Biochemist: How does a small helical protein grip a surface where oily side chains are interspersed with charges and amides that are costly to strip of water? Our target is a CarD-like/TRCF RNAP-interacting domain-containing protein from Bacillota.

Its sequence is: MFKVNDYVVYGSTGVCQITDVVKDEFNSNESEYYVLHPVYNNHSMTIKIPVNNSLMRPVLTKDDVLSLIAAMPDKETSWIDDNKERFNAFKSALKSHQDEELIKIIKTIYLQKQAQAAVNKKLTKTDEDLMNAAERQLYEEFAIALNISPGEVVPYINEYILNLEKHNSEKNINISPSTSQI

The starting minibinder, of 73 residues, is: MSLEELEREVERQVNRLLLIIWLNGRAYLRKVAAGGGDPEARRREFRRIDRILRRRYRRLRRELRRVRRARAQ

Modelled complex:
């Protein structure tokens, strides 16, 4: 299914590249294994997994990523007040490795961070760490799909959303406090 | 922390804050389109938060420029 040089998401390891497909000489079934190397962290780490393992998925296409970015403003968010319940929900979403779930975490925590800052409060270290973990997973995959560096992903998202907002302003009612101009 | 590390951290915070400003604005537009509740109260709440976010964004942008100038020397 996957070939050498393909990019995949492998669980919590994140984005990996397939560097080899090898046979196990000591296995009577002549089983094949993918050899994975993480792209952004621990480049010296080697992971071997059987070709029939289901923990891998392909990196999203550019078009899939652009659709997700366009949907970010409308994504539902919900802040859970109970620390234990919230941690379990965010951890479950991180373990899903699904970009829609990662976006929900990031957006939820970003908005709460700003609400807390308005009353001179800060996120807990736990929530900040969860946000950073979700960002790392999401932006590393987006970087591969968009063919840019991870550090360029958020500026790219900002520019893309800005262009969408400009287009919508030309079609919809003006929500800016400045006077409407034709 | 080094100036290079400081620049990267401030730049990360600037980009995060800009994203939140856009997401908050789009969320407000969706609430306006959906209707319901008191429209004037929604507008005041949005304007209050948006003003806070944009003030913080401008402050961080100034800090980023200062760090970049310090690195160029």
């Amino acid at each position: 299914m996957f070939k050498v040089n393909d990019y995949v998401v492998y669980g919590s390891t994140g984005v990996c590249q397939i560097t080899d497909v090898v046979k196990d000489e000591f296995n009577s079934n002549e089983s094949e294994y993918y050899v994975l190397h993480p792209v952004y962290n621990n480049h010296s780490m080697t992971i071997k997994i059987p070709v029939n393992n289901s923990l891998m998925r392909p990196v999203l296409t550019k078009d899939d990523v652009l659709s997700l970015i366009a949907a970010m403003p409308d994504k539902e968010t919900s802040w859970i007040d109970d620390n234990k319940e919230r941690f379990n929900a965010f951890k479950s979403a991180l373990k899903s490795h699904q970009d829609e779930e990662l976006i929900k975490i990031i957006k939820t925590i970003y908005l709460q961070k700003q609400a807390q800052a308005a009353v001179n409060k800060k996120l807990t270290k736990t929530d900040e760490d969860l946000m950073n973990a979700a960002e790392r997973q999401l932006y590393e995959e987006f970087a591969i799909a968009l063919n840019i560096s991870p550090g360029e992903v958020v500026p790219y998202i900002n520019e893309y959303i800005l262009n969408l907002e400009k287009h919508n302003s030309e079609k919809n009612i003006n929500i800016s406090p400045s006077t409407s101009q034709i | 922390m080094s100036l290079e590390e400081l620049e990267r951290e401030v730049e990360r915070q600037v980009n995060r804050l800009l994203l939140i400003i856009w997401l908050n604005g789009r969320a407000y537009l969706r609430k306006v389109a959906a209707g319901g509740g008191d429209p004037e109260a929604r507008r005041r709440e949005f304007r209050r938060i948006d003003r806070i976010l944009r003030r913080r964004y401008r402050r961080l942008r100034r800090e980023l420029r200062r760090v970049r100038r310090a690195r160029a020397q």

Structural biologist: All structures and outcomes here are computed predictions, untested by experiment. Each variant is built on and compared with the template, the best design so far.

Biochemist: Which way does binding move with Arg16Tyr, in the binder's first helix?

Structural biologist: Probably downward, by prediction, so Arg16 stays. An aromatic ring replaces a positive charge, but neither design has a reliable bound position, so contacts cannot explain it.

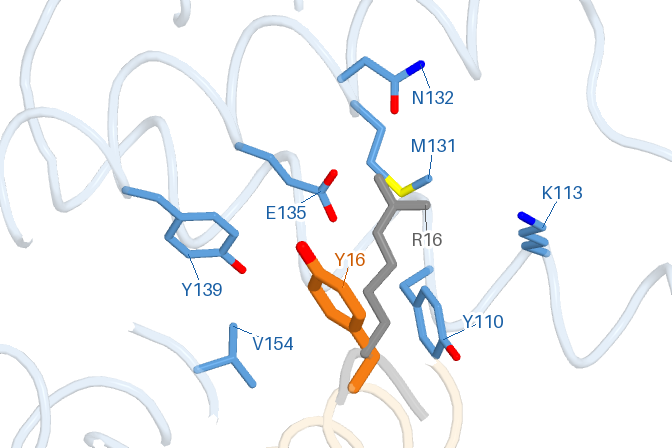
Arg16Tyr near target Tyr110, Lys113 and Glu135, with the old side chain gray, the new one orange and target residues blue. The close-ups each come from a single predicted structure, whose polar contacts are dashed; some don't hold up in repeat predictions, and the text doesn't count them.

Biochemist: Does Asn15Ala, next door, damage binding?

Structural biologist: It does; predicted binding suffers, and Asn15 stays. Alanine lacks the amide's hydrogen-bonding groups, but both placements are too uncertain to identify a lost partner.

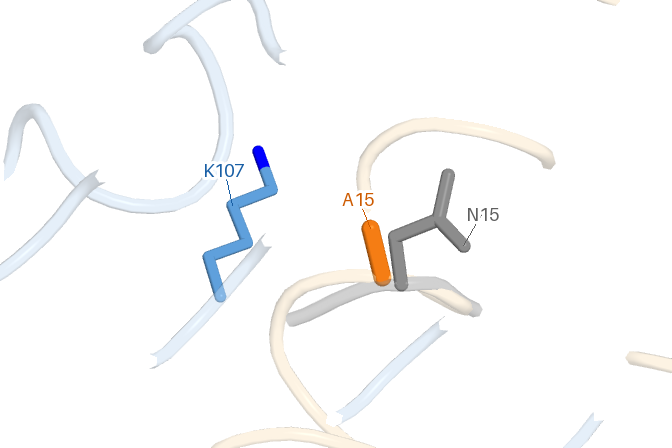
Asn15Ala near target Lys107, with the old binder laid onto the new pose.

Biochemist: Would you expect Ile20Met to bind less well than the template?

Structural biologist: No, far better binding is expected, and this becomes the template. The binder now docks convincingly, with Met20 on its first helix against target Tyr110. Flexible, unbranched methionine may fit that ring better than isoleucine, which branches beside the backbone.

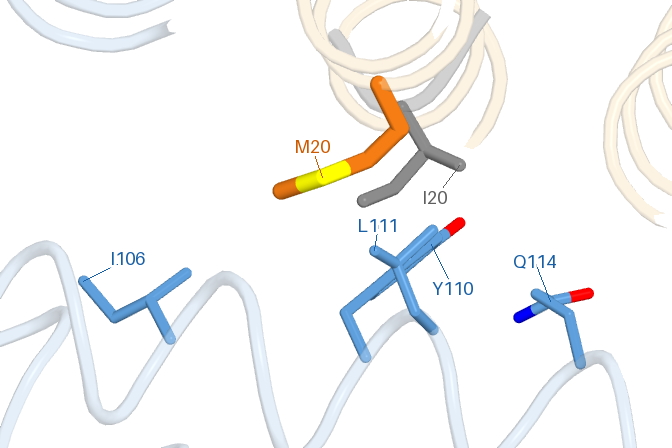
Ile20Met with target Ile106, Tyr110, Leu111 and Gln114.

Biochemist: What does Tyr28Ala do?

Structural biologist: It weakens predicted binding and is dropped. This first-helix tyrosine rests on target Ile182, whereas alanine finds no lasting partner. The binder shifts, gaining contacts with target Lys107, Leu111 and Asn158, but its Asn15 leaves target Val154 and its Trp22 leaves target Ile175. The ring may help orient the helix.

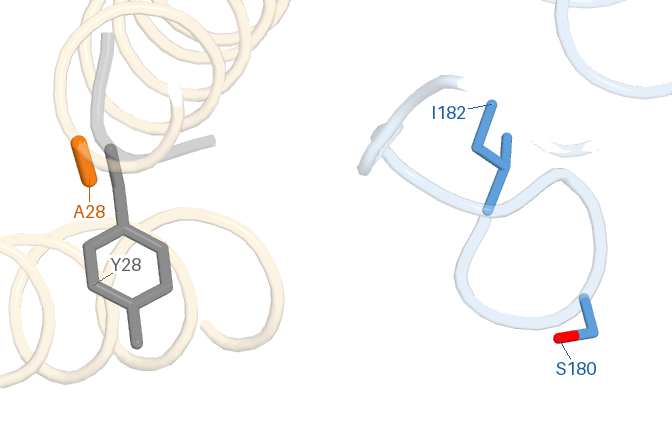
Tyr28Ala with target Ser180 and Ile182.

Biochemist: If we make Ile49Arg, in the second helix, do we lose predicted affinity?

Structural biologist: Yes, predicted affinity falls steeply, so Ile49 stays. It only grazes target Leu111, yet arginine leaves the docking uncertain. A long, charged side chain may suit neither that oily neighbour nor the binder's own packing.

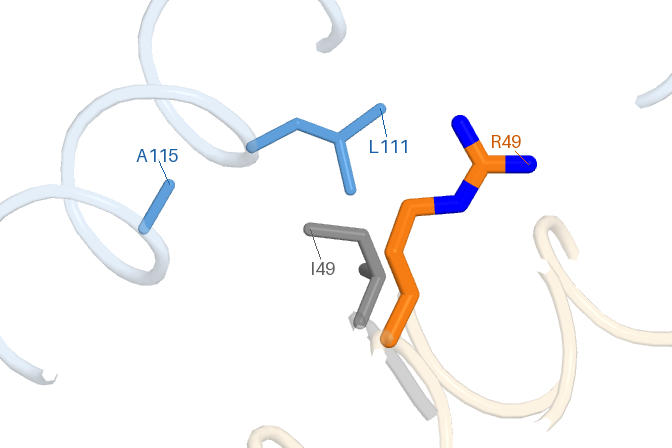
Ile49Arg with target Leu111 and Ala115.

Biochemist: In which direction does Arg54Met take binding?

Structural biologist: Neither; predicted binding is about the same, and the template stands. Arg54, on the second helix, lies against target Pro177 and hydrogen-bonds to its backbone. Methionine, in a shifted pose, merely brushes target Ser178, Gln181 and Ile182, suggesting that the bond contributes little.

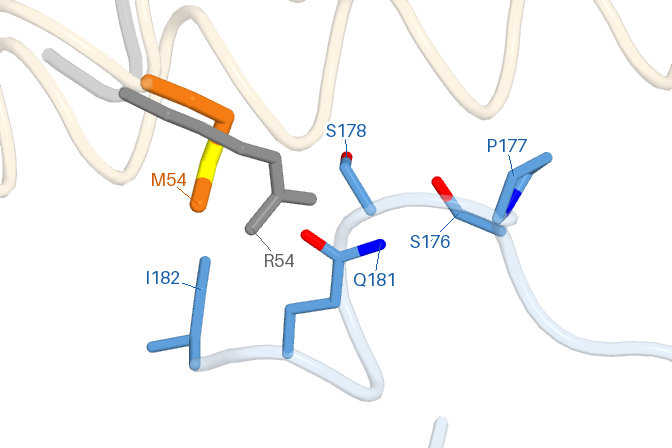
Arg54Met with target Pro177, Ser178, Gln181 and Ile182.

Biochemist: Does Leu53Phe harm binding?

Structural biologist: It does; modelled binding suffers badly, and Leu53 stays. This second-helix leucine nestles against target Leu111 and Gln114, while phenylalanine yields no dependable placement. Both are hydrophobic, so the likely trouble is the ring's size and rigidity.

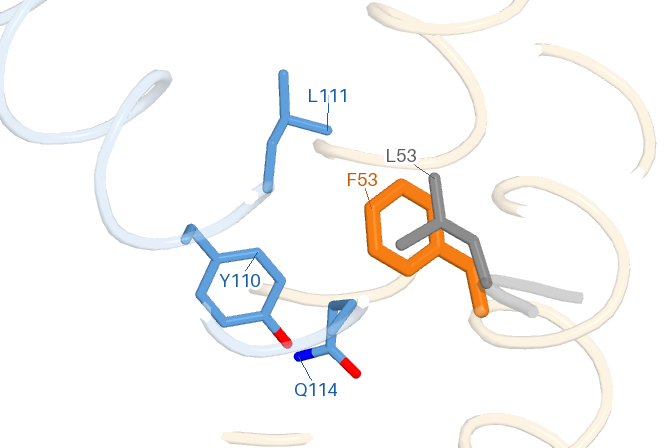
Leu53Phe with target Tyr110, Leu111 and Gln114.

Biochemist: Is weaker binding predicted for Arg26Tyr together with Arg56Glu?

Structural biologist: No, better binding is predicted, and both enter the template. On the first helix, Arg26 touches target Pro73 and Ile175 and forms a salt bridge with Glu165; tyrosine packs against all three and adds target Ile161. On the second, Arg56 hydrogen-bonds to target Gln114, which glutamate scarcely reaches. Among other adjustments, binder Leu19 gains a backbone hydrogen bond to target Asn158. Reducing this arginine-rich binder's positive charge might help, but neither replacement can be credited alone.

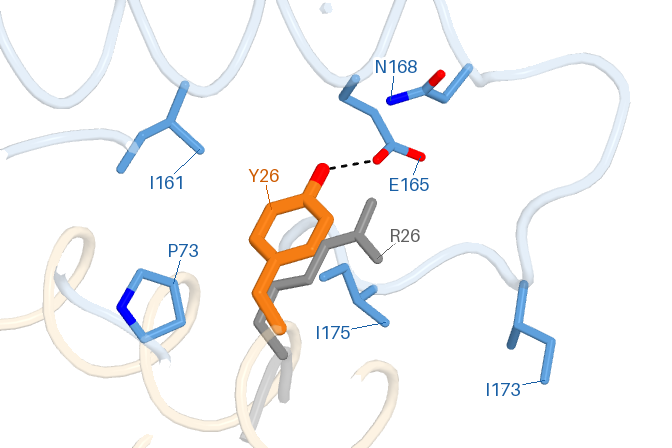
Arg26Tyr with target Pro73, Ile161, Glu165 and Ile175.

Biochemist: What is the effect of Leu19Phe?

Structural biologist: It greatly weakens predicted binding, so Leu19 stays. Besides its backbone bond, this first-helix leucine fits against target Val154 and Ile157. With phenylalanine, no credible complex emerges, perhaps because that hydrophobic patch lacks room for a ring.

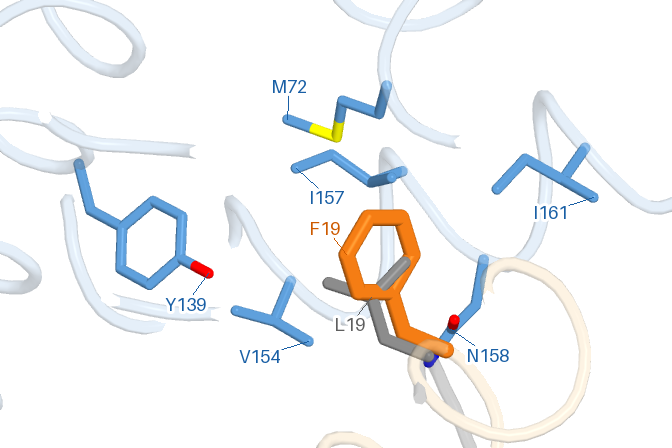
Leu19Phe laid onto the earlier design's pose, with target Val154, Ile157 and Asn158.

Biochemist: Is Tyr26Glu expected to cost us affinity?

Structural biologist: No, predicted affinity is roughly kept, and the template retains tyrosine. Glutamate still touches target Pro73 but gives up Ile161, Glu165 and Ile175, while binder Asn15 regains a hydrogen bond to target Asn158. The ring's broader contact therefore seems dispensable.

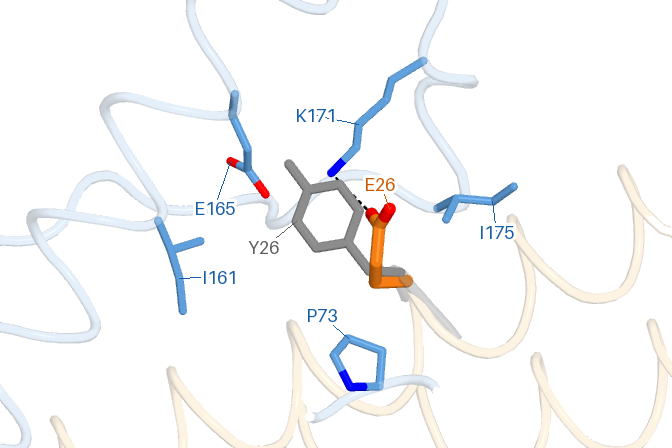
Tyr26Glu with target Pro73, Ile161, Glu165 and Ile175.

Biochemist: Which way does binding go with Leu19Val plus Ile21Leu?

Structural biologist: Sharply downward in the prediction, so neither is kept. The template's first helix sets Leu19 against target Val154 and Ile157, and Ile21 against target Pro177; the variant cannot be placed reliably. Valine may be too short for its patch, though either replacement could be responsible.

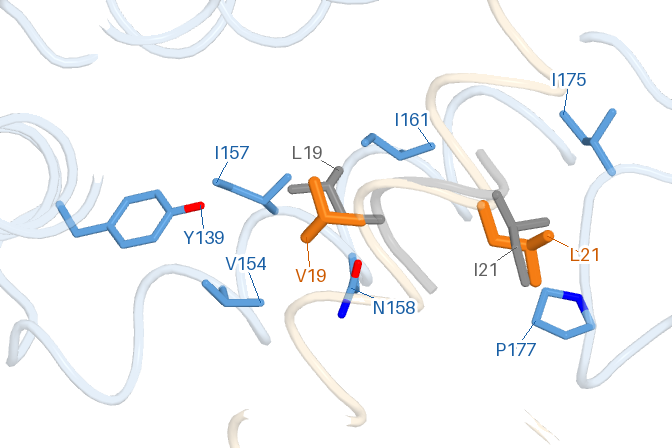
Leu19Val and Ile21Leu with target Val154, Ile157 and Pro177.

Biochemist: Is Arg54Gln damaging?

Structural biologist: It isn't; predicted binding is stable, and the template is unchanged. In this template, Arg54 hydrogen-bonds to the backbone of target Ile175 and Ser176. Neutral glutamine only skims target Ser178, so water may satisfy those backbone groups about as well.

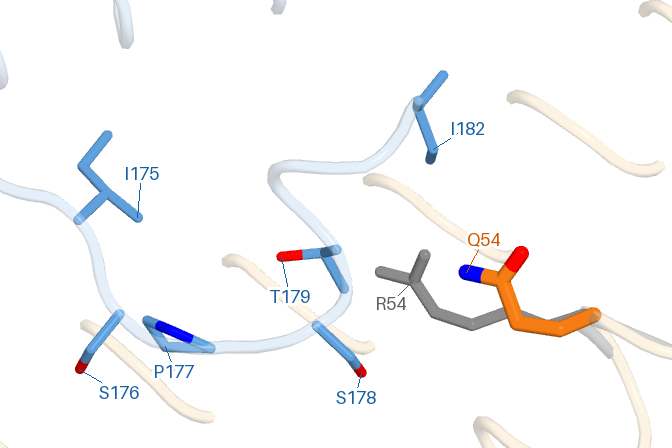
Arg54Gln with target Ile175, Ser176 and Ser178.

Biochemist: Should we expect Leu18Phe to bind less well?

Structural biologist: Yes, weaker binding is predicted, and Leu18 stays. From the first helix, leucine contacts target Asn158 and Pro177. Phenylalanine keeps both and adds target Leu162, but binder Leu19 loses its backbone bond to Asn158. The extra bulk may nudge its neighbour out of position.

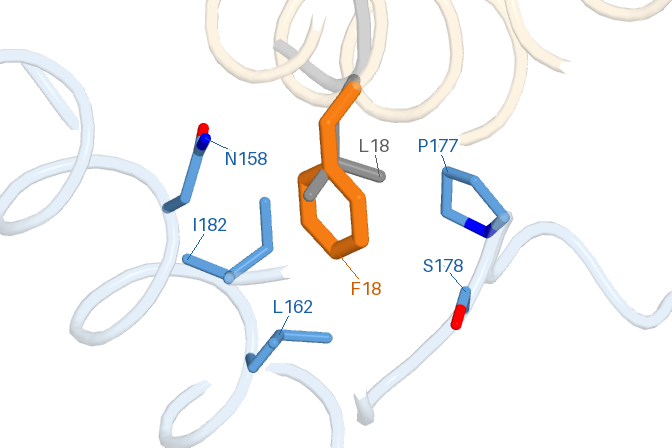
Leu18Phe with target Asn158, Leu162 and Pro177.

Biochemist: What do Lys31Arg and Arg54Phe do together?

Structural biologist: They weaken modelled binding, and both are dropped. At first-helix position 31, neither side chain holds a persistent target contact. Phe54 trades arginine's hydrogen bonds for contact with target Gln181, and the surrounding interface rearranges, with binder Leu18 and Tyr57 leaving target Pro177. The two replacements' effects cannot be separated.

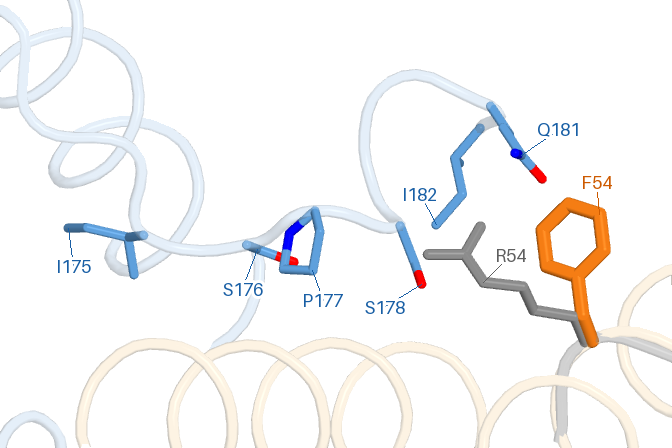
Arg54Phe with target Ile175, Ser176, Pro177 and Gln181.

Biochemist: If we make Arg54Asn, is a loss of affinity predicted?

Structural biologist: No, computed affinity is about level, leaving the template as it is. The short amide lightly touches target Pro177 and Ser178, giving up arginine's hydrogen bonds at little apparent cost.

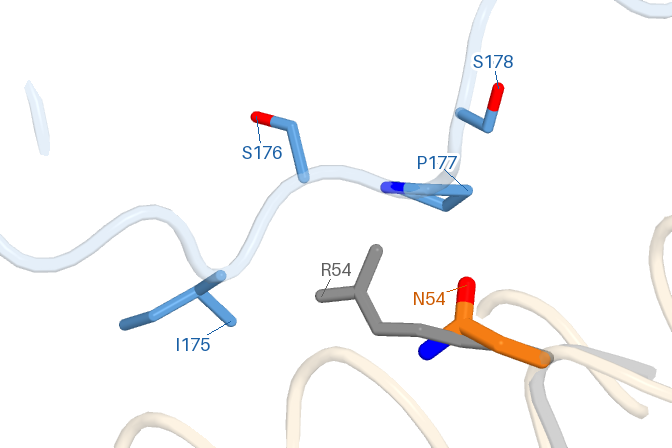
Arg54Asn with target Ile175, Ser176, Pro177 and Ser178.

Biochemist: Does Arg54Leu move binding up or down?

Structural biologist: No clear change is predicted, so the template stands. Leucine cannot make arginine's hydrogen bonds and just grazes target Ser180. With methionine, glutamine and asparagine also tolerated, this position seems to need neither charge nor polarity.

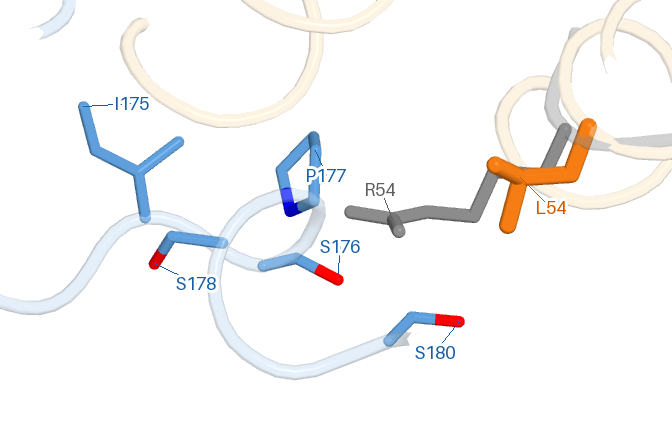
Arg54Leu with target Ile175, Ser176 and Ser180.

Biochemist: Does Leu19Lys impair binding?

Structural biologist: It does, severely, according to the prediction, and leucine stays. The binder adopts a different pose in which lysine has no stable target contact. Burying a charge against target Val154 and Ile157, where leucine sits, would presumably cost too much.

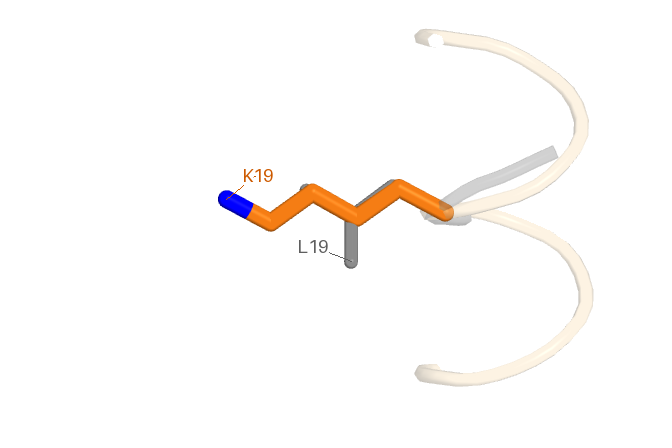
Leu19Lys, with the old binder laid onto the new pose and no target residue close enough to draw.

Biochemist: Is poorer binding expected from Trp22Ile?

Structural biologist: No, better binding is expected, and this becomes the template. On the first helix, tryptophan spans target Asn158, Ile161, Leu162, Ile175 and Ser176. Isoleucine keeps only the helical partners, Asn158, Ile161 and Leu162. Meanwhile binder Leu17 gains target Gln114, and binder Leu19 loses target Ile157. A compact hydrophobic side chain may let the helix seat better despite its shorter reach.

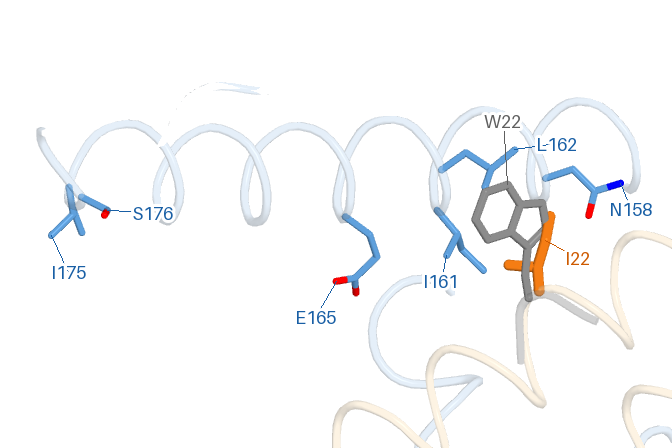
Trp22Ile with target Asn158, Ile161, Leu162, Ile175 and Ser176.

Biochemist: Which design comes out best overall?

Structural biologist: The one carrying Ile20Met, Trp22Ile, Arg26Tyr and Arg56Glu. It is predicted to bind far better than the start, with a confidently modelled interface.

Its sequence is: MSLEELEREVERQVNRLLLMIILNGYAYLRKVAAGGGDPEARRREFRRIDRILRREYRRLRRELRRVRRARAQ

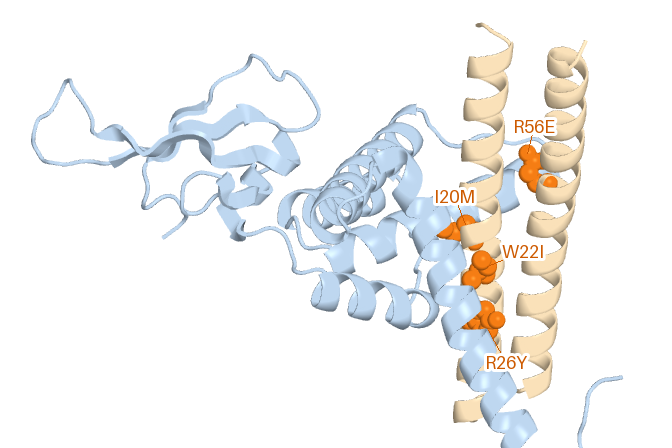
The final complex, with the target pale blue, the binder pale orange and side chains that differ from the start as orange spheres.

Biochemist: So what does this target want from a binder?

Structural biologist: The predictions favor medium-sized hydrophobic side chains fitted against the target's helices. The binder's first helix carries most of the interface, with Leu19 on target Val154, Met20 on target Tyr110, Leu18 on target Asn158, and Ile22 on target Asn158, Ile161 and Leu162. The second helix adds Leu53 on target Leu111 and Gln114.

Charges accompany that packing in the final model: binder Arg16 pairs with target Glu135, Arg30 with target Asp74 and Glu165, and Lys31 with target Glu76, though their individual worth is less certain. Binder position 26 accepts tyrosine or glutamate, and position 54 tolerates varied chemistry.

The predictions favor keeping the binder's Asn15, Tyr28 and probably Arg16, and avoiding phenylalanine at 18, 19 or 53 and positive charge at 19 or 49. At the hydrophobic positions, a matching shape appears to count for more than a larger side chain.